Designing a minibinder against bacteriohemerythrin

The target was a bacteriohemerythrin from Geobacteraceae, a member of a family of helical, non-heme iron proteins. The site joined its N-terminal segment to the face of a helix near its C-terminus.

Target sequence: MTPMIWGPMFEVGVQGIDTEHVRLFNLANELADAIMQHREQTVINHTLQELLRYTQTHFAAEEQLMVQHRYPGAEEHRRRHQLLTQQVNEYRQAQQAGDPEAADKVLRLFTGWLAEHIMQIDKAFARYLKLQEQP

Starting binder, 70 residues: SGDALLELLERLAESADLDENSANIFRLMVEYAERVREAGDPEELEEIARFARQYYRPERRYERLRRRRQ

This is the structural model for those sequences.
Amino acid sequence: MTPMIWGPMFEVGVQGIDTEHVRLFNLANELADAIMQHREQTVINHTLQELLRYTQTHFAAEEQLMVQHRYPGAEEHRRRHQLLTQQVNEYRQAQQAGDPEAADKVLRLFTGWLAEHIMQIDKAFARYLKLQEQP
Amino acid sequence: SGDALLELLERLAESADLDENSANIFRLMVEYAERVREAGDPEELEEIARFARQYYRPERRYERLRRRRQ
């Protein structure tokens, strides 16, 4: 299982957003480490829940910022957040039903989604903000 | 050179040893590196190269999987 390594390509140039993205990388890596070390299921479940809770806080903060700046892509951005949330909830239901691989499945879905979302979707918002700051 | 970096990143993105997420990350690196090369930013290209070398460790992923099978 490959850790998420933060690097300059993931910087969008908005300090609050970049800080939250770094924390998401760290939480995802904590979950990956717990799975790889075969930690107890209660530890894995707790780490997964912390990742998902922070993700929802991050989504809300991004969406609020987009509304405040009247970003034209805000609705599509929110829709992408909602789709990930629904997919994650389906795996969490499988976890509650006893699927021992549910946390690994969420982690793989999340890490793939996060990298693409930052590089394609969040960078577009950051570019919009820079255009709003033109003298 | 930026051309050599792009070729390396493309080969890594197509490697059969990478899982789907890692391959997607390298494809995203190629797209980003192409934009940086077109902008003429050699310092950022060097940062991408350093990052790619840290990120690509297929033998170590395989070794970790084997250690988990005690």
């Amino acid at each position: 299982m490959t850790p998420m390594i933060w690097g300059p390509m993931f910087e969008v140039g908005v300090q609050g957003i970049d800080t939250e993205h770094v924390r998401l990388f760290n939480l995802a890596n904590e979950l990956a480490d717990a799975i790889m070390q075969h930690r107890e299921q209660t530890v894995i479940n707790h780490t997964l829940q912390e990742l998902l809770r922070y993700t929802q806080t991050h989504f809300a903060a991004e969406e609020q910022l987009m509304v405040q700046h009247r970003y034209p892509g805000a609705e599509e951005h929110r829709r992408r957040h909602q789709l990930l949330t629904q997919q994650v909830n389906e795996y969490r239901q499988a976890q509650q039903a006893g699927d021992p691989e549910a946390a690994d499945k969420v982690l793989r879905l999340f890490t793939g989604w996060l990298a693409e979302h930052i590089m394609q979707i969040d960078k577009a918002f950051a570019r919009y903000l820079k255009l709003q700051e033109q003298p | 050179s930026g051309d050599a970096l792009l070729e390396l990143l493309e080969r890594l993105a197509e490697s059969a040893d990478l899982d789907e997420n890692s391959a997607n990350i390298f494809r995203l690196m190629v797209e980003y590196a192409e934009r940086v090369r077109e902008a003429g930013d050699p310092e950022e290209l060097e940062e991408i190269a350093r990052f790619a070398r840290q990120y690509y460790r297929p033998e170590r992923r395989y070794e970790r999987l084997r250690r988990r099978r005690q």

The binder initially docked through its second and third helices. On the second, L28 lay against target A115, E116 and M119, M29 and Y32 met target M9, and N21 and E31 hydrogen-bonded to target T111 and Q120, respectively. On the third, F51 covered target I5, W6, G7, M9 and F10.

All structures and binding effects here were computed, not measured. Each trial made replacements in the best design so far, the template, and was compared with it.

In trial 1, the predicted effect of L28K+Y32F+E44H+R68V on binding was negative. No reliable pose emerged. Binder L28 and Y32 had both packed against target M119, while E44 and R68 had contributed little contact. A charge at 28 or the missing hydroxyl at 32 could have disturbed that patch, but the effects could not be separated.

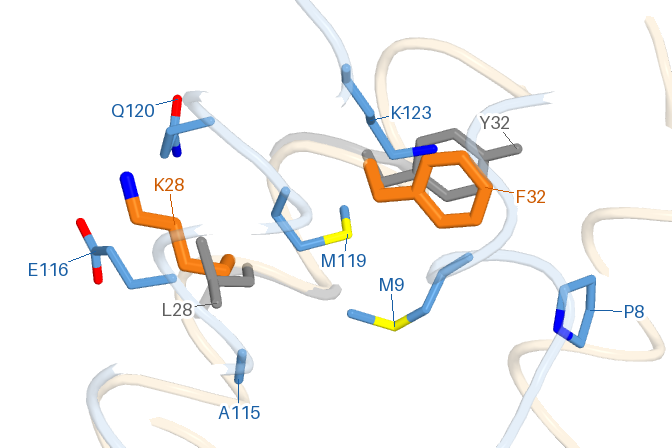
L28K+Y32F overlaid on the earlier pose near target M9, A115, E116 and M119, with old side chains gray, new ones orange and target residues blue. Throughout, dashed lines are the polar contacts of just the one model drawn; some don't hold up in repeat predictions, and the text doesn't count them.

Following R69L in trial 2, the target was predicted to be bound about as well as by the template. Neither side chain, near the end of the binder's third helix, made a lasting target contact.

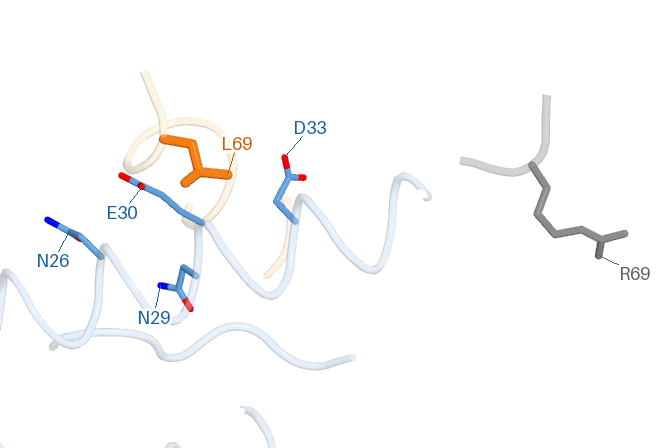
R69L near target N26, N29, E30 and D33, with the old binder overlaid on the new pose.

Trial 3 tested L28R, and the prediction was a loss. Again the complex had no dependable pose, this time from one replacement. Arginine might have been expected to pair with target E116, but the leucine's nonpolar fit against target A115 and M119 apparently mattered more, which would also account for the result with lysine.

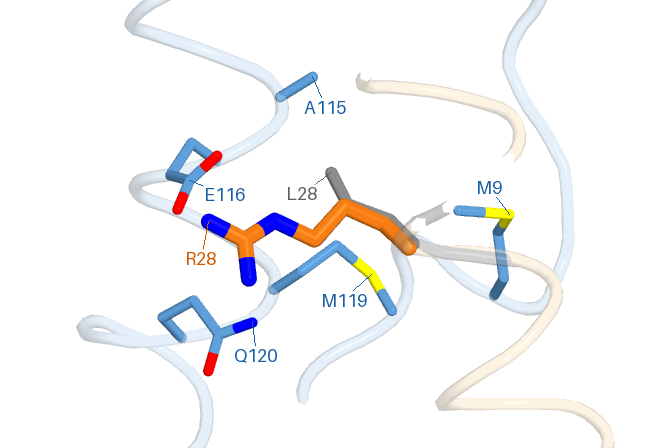
L28R overlaid on the earlier pose beside target A115, E116 and M119.

With E47L in trial 4, predicted binding worsened. The glutamate, on the binder's third helix, had only grazed target P8, yet the variant could not be docked with confidence. So slight a contact did not explain the loss.

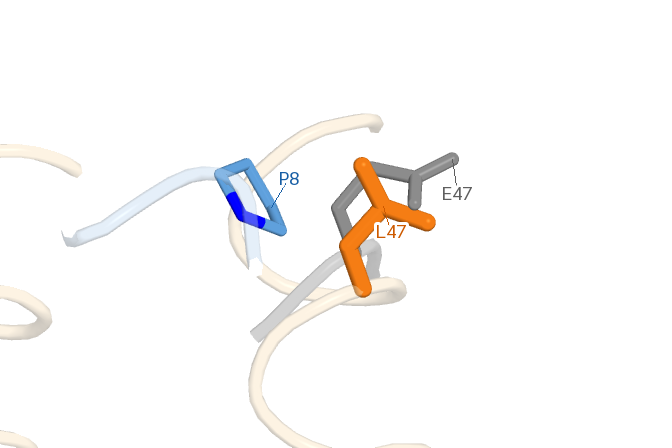
E47L overlaid on the earlier pose beside target P8.

The computed effect of L9V+E38A+F51Y in trial 5 was neutral. Binder positions 9 and 38 stayed out of the interface. The tyrosine added a hydrogen bond to the backbone of target I5 and kept most of the phenylalanine's packing, though not with target W6. The starting design remained the template.

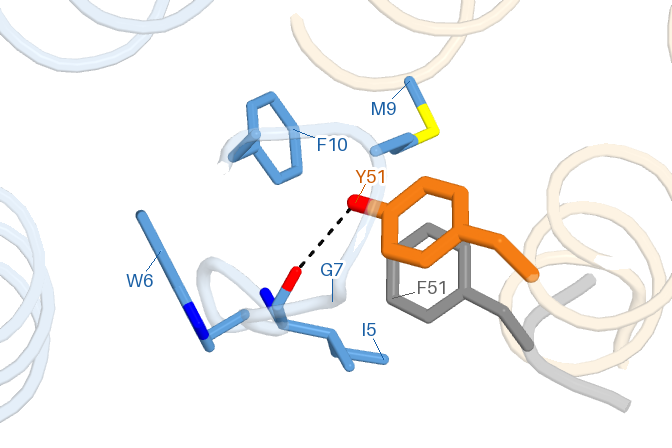
F51Y among target I5, W6, G7, M9 and F10.

After R68S in trial 6, binding was expected to match the template's. Neither residue held on to the target, and a new contact between binder Y62 and target M36 brought no evident benefit.

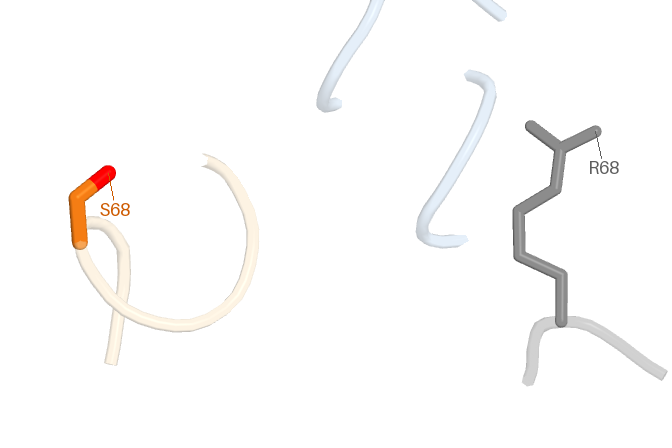
R68S with the old binder overlaid on the new pose and no target residue close enough to draw.

Trial 7 tried R68I, with a neutral prediction. Isoleucine also found no stable partner. Since binder position 68 accepted both polar and branched nonpolar side chains, R68V was an unlikely cause of the loss in trial 1.

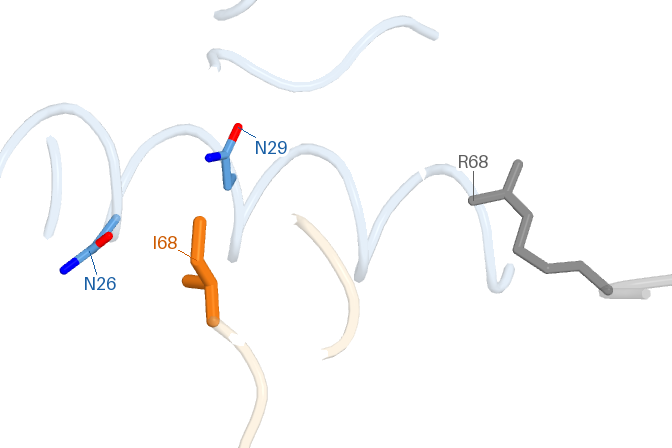
R68I near target N26 and N29, with the old binder overlaid on the new pose.

Modelled binding under D19A+E31S, in trial 8, declined. No convincing pose remained. Binder D19, in the loop before the second helix, had only brushed target T2, whereas E31 had hydrogen-bonded to target Q120. Serine may have been too short for that bond, though losing the aspartate could equally have unsettled the loop.

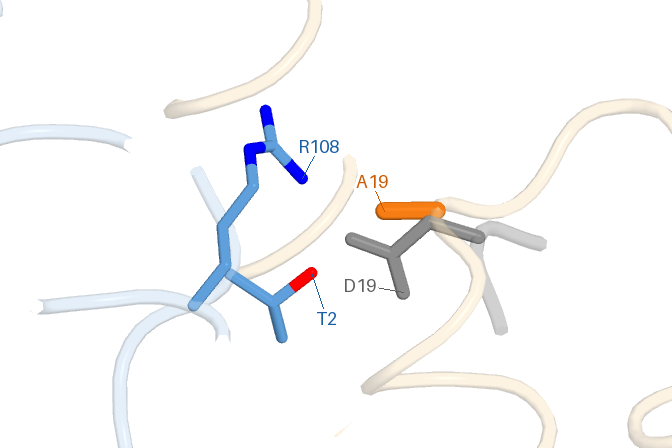
D19A near target T2 and R108.

In trial 9, R61Q+R64K had a neutral effect on predicted binding. On the binder's third helix, R61 gave up its packing with target T2, and R64 its glancing contact with target M1 and T2. Those contacts appeared dispensable.

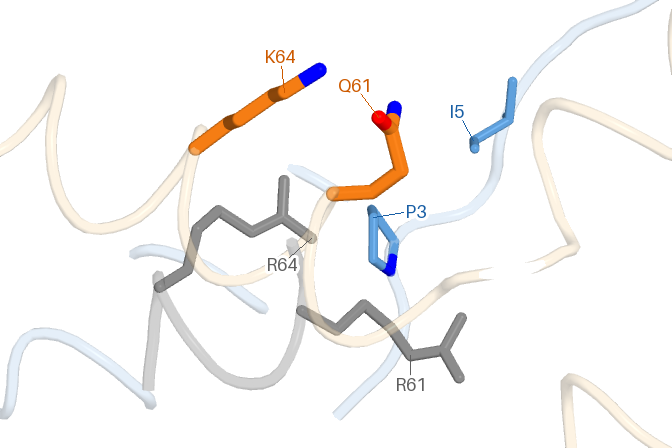
R61Q+R64K near target P3 and I5, with the old binder overlaid on the new pose.

Following P58V in trial 10, the target was predicted to be bound far better than by the template. The proline had made no persistent contact, but valine packed against target P3 and I5. Binder E59 also gained contact with target T2, and binder Y62 with target T2 and P3. Proline lacks the amide hydrogen that a helix normally uses, so its removal probably regularized the third helix while supplying a nonpolar side chain for the target's N-terminal segment. This became the template.

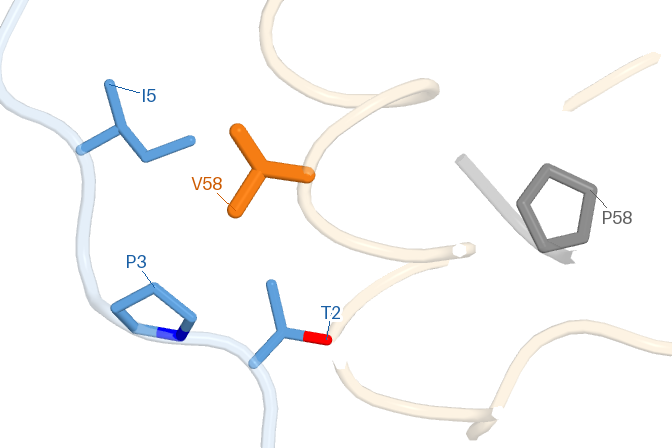
P58V beside target T2, P3 and I5, with the old binder overlaid on the new pose.

Trial 11 brought A33V+E47R, and the prediction was a gain. Binder position 33 stayed off the target, while R47 packed on target P8 and formed a salt bridge with target E11. Arginine offered both a long aliphatic stem and a complementary charge, a combination that glutamate and leucine lacked, so it was the likelier contributor. Nearby, binder I48 reached target M9, and binder F51 traded target F10 for P8. Both replacements were carried forward.

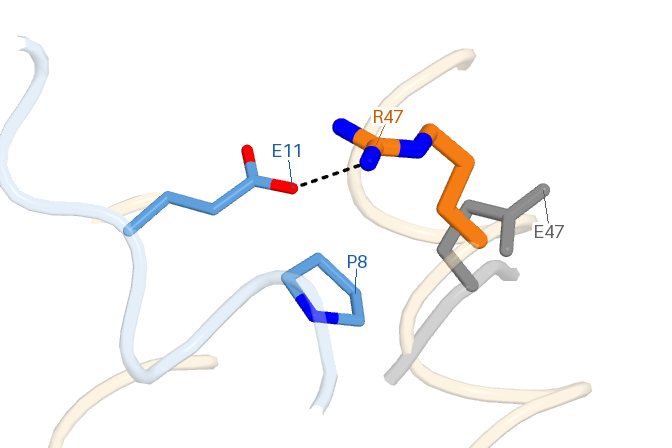
E47R beside target P8 and E11.

With I25M+F51Y+L65R in trial 12, predicted binding improved. Binder M25 packed on target M9 and F10, which isoleucine had hardly reached. Y51 hydrogen-bonded to the backbone of target I5 and added packing with target W6, and R65 reached target M36 where leucine had not. Because F51Y had been part of a neutral set earlier, the gain may have come from its companions or the changed background. All three entered the template.

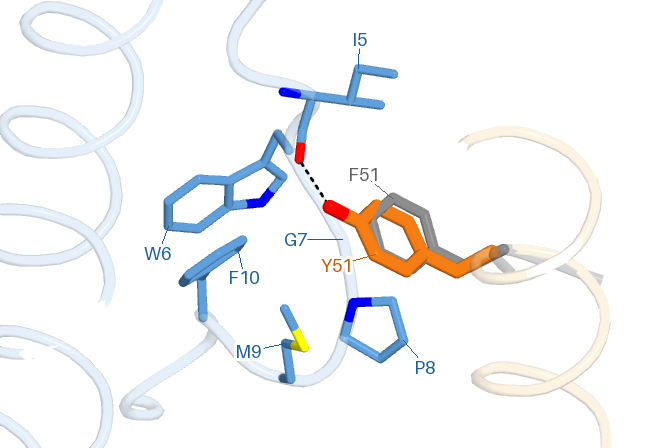
F51Y against target I5, W6, G7, P8, M9 and F10.

The predicted effect of M29Y+Y51M+R69H in trial 13 was strongly negative. Methionine at binder position 51 kept only target P8, abandoning the rest of the tyrosine's packing and its hydrogen bond. Binder Y29 bonded to the backbone of target G7, but the pose shifted, and binder D19 and N21 lost their polar links to target R108. Position 69 had been marginal, so the missing ring at 51 or the added bulk at 29 seemed more likely responsible.

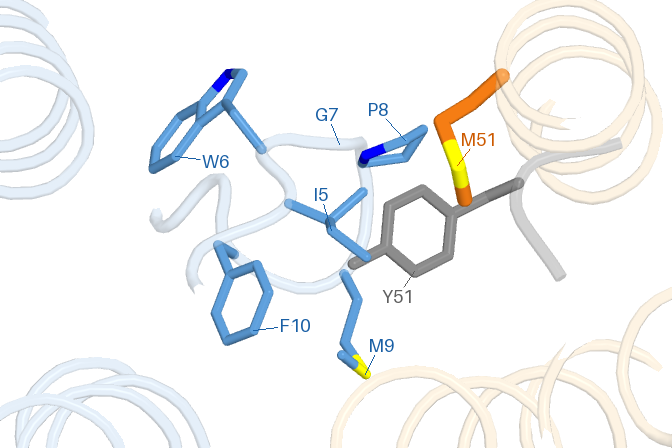
Y51M beside target I5, W6, G7, P8, M9 and F10.

After S22L+E59D in trial 14, binding was expected to be far weaker than the template's. The variant had no trustworthy pose. Binder S22 had lightly touched target T2, and E59 had packed against it. Leucine may have crowded that spot, or the shorter, less helix-friendly aspartate may have supported it poorly.

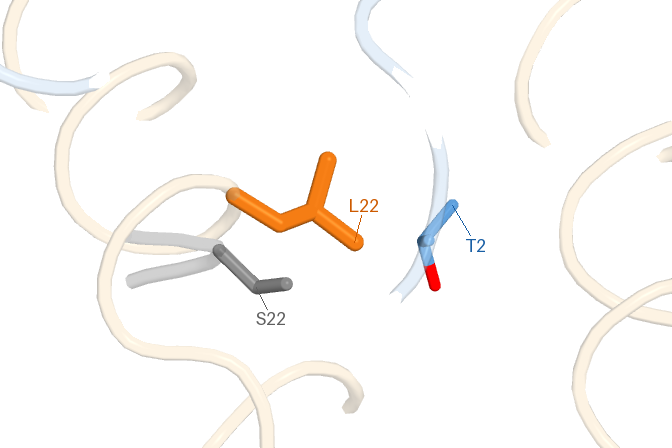
S22L beside target T2.

Trial 15 combined Y62H+R65Y+R69H, and the prediction was neutral. Binder H62 kept target T2 and P3 but lost M1 and M36, Y65 preserved the arginine's packing on target M36, and H69 made no lasting contact. This end of the third helix seemed tolerant, and the template stood.

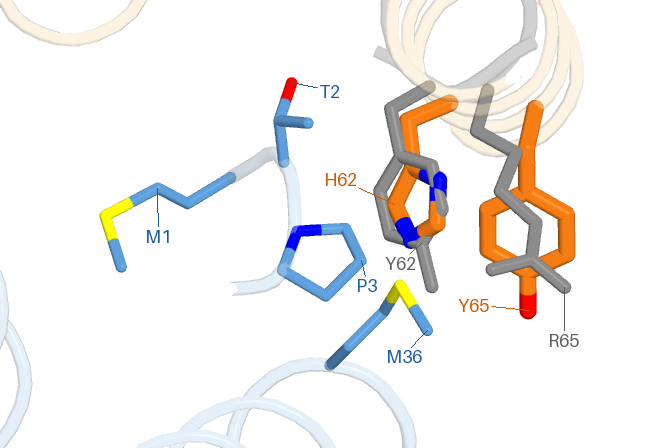
Y62H+R65Y near target M1, T2, P3 and M36.

Modelled binding with Y51T+V58S, in trial 16, worsened sharply. The binder adopted a different pose, with T51 hydrogen-bonded to target E116 and Q120 and S58 out of contact. Both original residues had packed on target I5, and small polar side chains presumably could not hold that nonpolar segment. The new hydrogen bonds did not compensate.

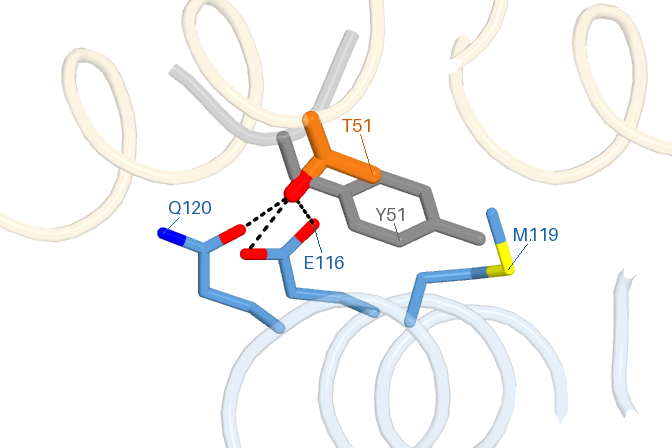
Y51T near target E116, M119 and Q120, with the old binder overlaid on the new pose.

In trial 17, the computed effect of I48L+Q54I+E59T+Y62R was strongly negative. Binder L48 kept target M9 but lost P8, and position 54 lost its faint contact with target I5. T59 hydrogen-bonded to target T2, while R62 formed a salt bridge with target D33 but retained only P3 of the tyrosine's packing partners. Binder Y32 and R65 also lost packing. The new polar contacts apparently did not repay these scattered losses.

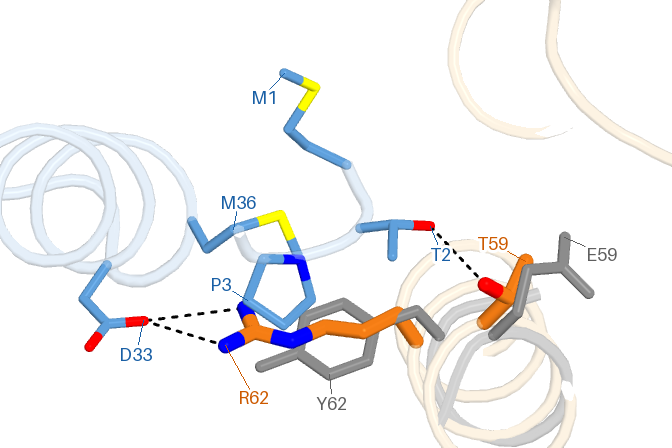
Y62R+E59T near target M1, T2, P3, D33 and M36.

Following N21H+I48M+Q54R+R69L in trial 18, the target was predicted to be bound better than by the template. Binder N21 had hydrogen-bonded to target T111 and the backbone of R108, whereas histidine packed on target M1 and T2 and bonded to the T2 backbone. Binder M48 retained target P8 and M9, R54 only skimmed the target, and L69 packed on target M36. Elsewhere, binder Y62 gained a bond to the backbone of target M1, and binder M25 moved from target M9 and F10 to A115. A closer hold on the target's N-terminus was a plausible explanation, though no replacement was isolated. All four were kept.

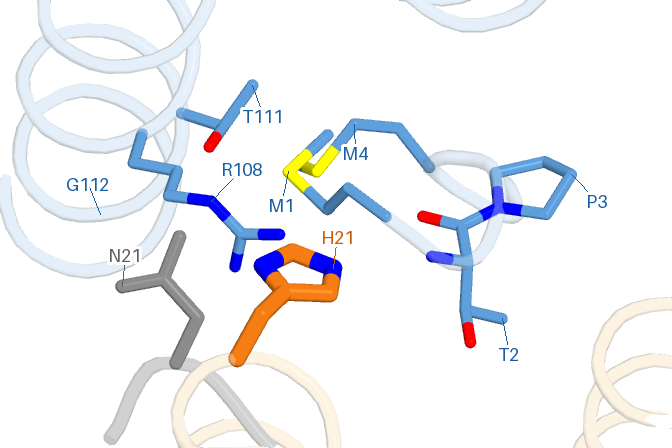
N21H among target M1, T2, P3, R108 and T111.

Trial 19 tested H21N+Y51F+R65L, and the prediction was a loss. Binder N21 kept only target M1, F51 lost target W6 and the bond to the I5 backbone, and L65 still packed on target M36 but could not keep the salt bridge that arginine had by then formed with target D33. Binder Y62 also lost its backbone bond. Together, these polar contacts seemed to have been useful.

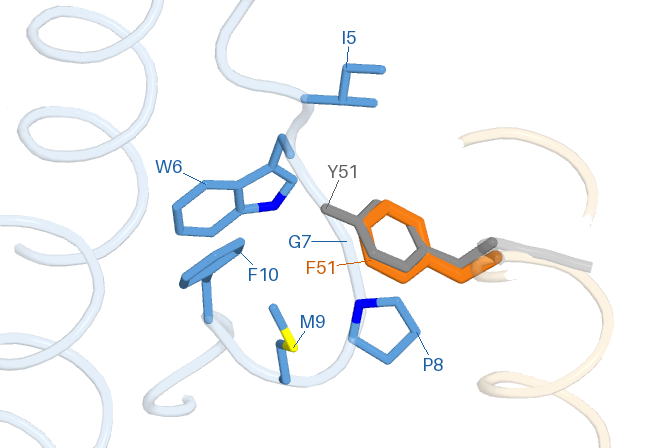
Y51F beside target I5, W6, G7, P8, M9 and F10.

The best design was therefore that of trial 18, carrying N21H+I25M+A33V+E47R+I48M+F51Y+Q54R+P58V+L65R+R69L. It had a confidently modelled interface and was predicted to bind far better than the starting design.

Final binder: SGDALLELLERLAESADLDEHSANMFRLMVEYVERVREAGDPEELERMARYARRYYRVERRYERRRRRLQ

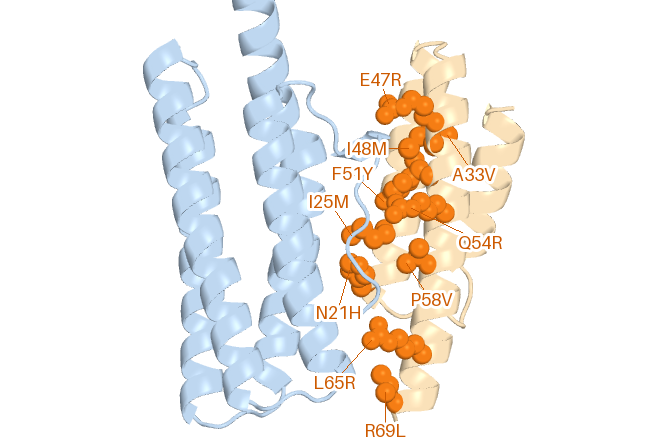
The whole final complex, with the target pale blue, the binder pale orange and side chains that differ from the start as orange spheres.

Overall, the predictions favored a binder that covered the target's N-terminal segment with nonpolar side chains and bonded to its backbone. The clearest single gain came from valine in place of proline at binder position 58, against target P3 and I5. An aromatic ring at 51, tyrosine in the best design, spanned target I5 through M9, while binder L28, M29, Y32 and M48 gathered around target M9, with L28 and Y32 also reaching target M119. Histidine at 21 and tyrosine at 62 held target M1 and T2, and arginines at 47 and 65 met target E11 and D33, although these arrived in sets or were never tested alone, and 62 and 65 tolerated other rings.

The predictions disfavored a positive charge at binder position 28 and leucine at 47. They also went against sets that removed the ring at 51, replaced E59 while changing 22 or 62, or removed D19 and E31 together. New polar contacts did not rescue designs that gave up central packing, and changes at 61, 64 and 68 offered little.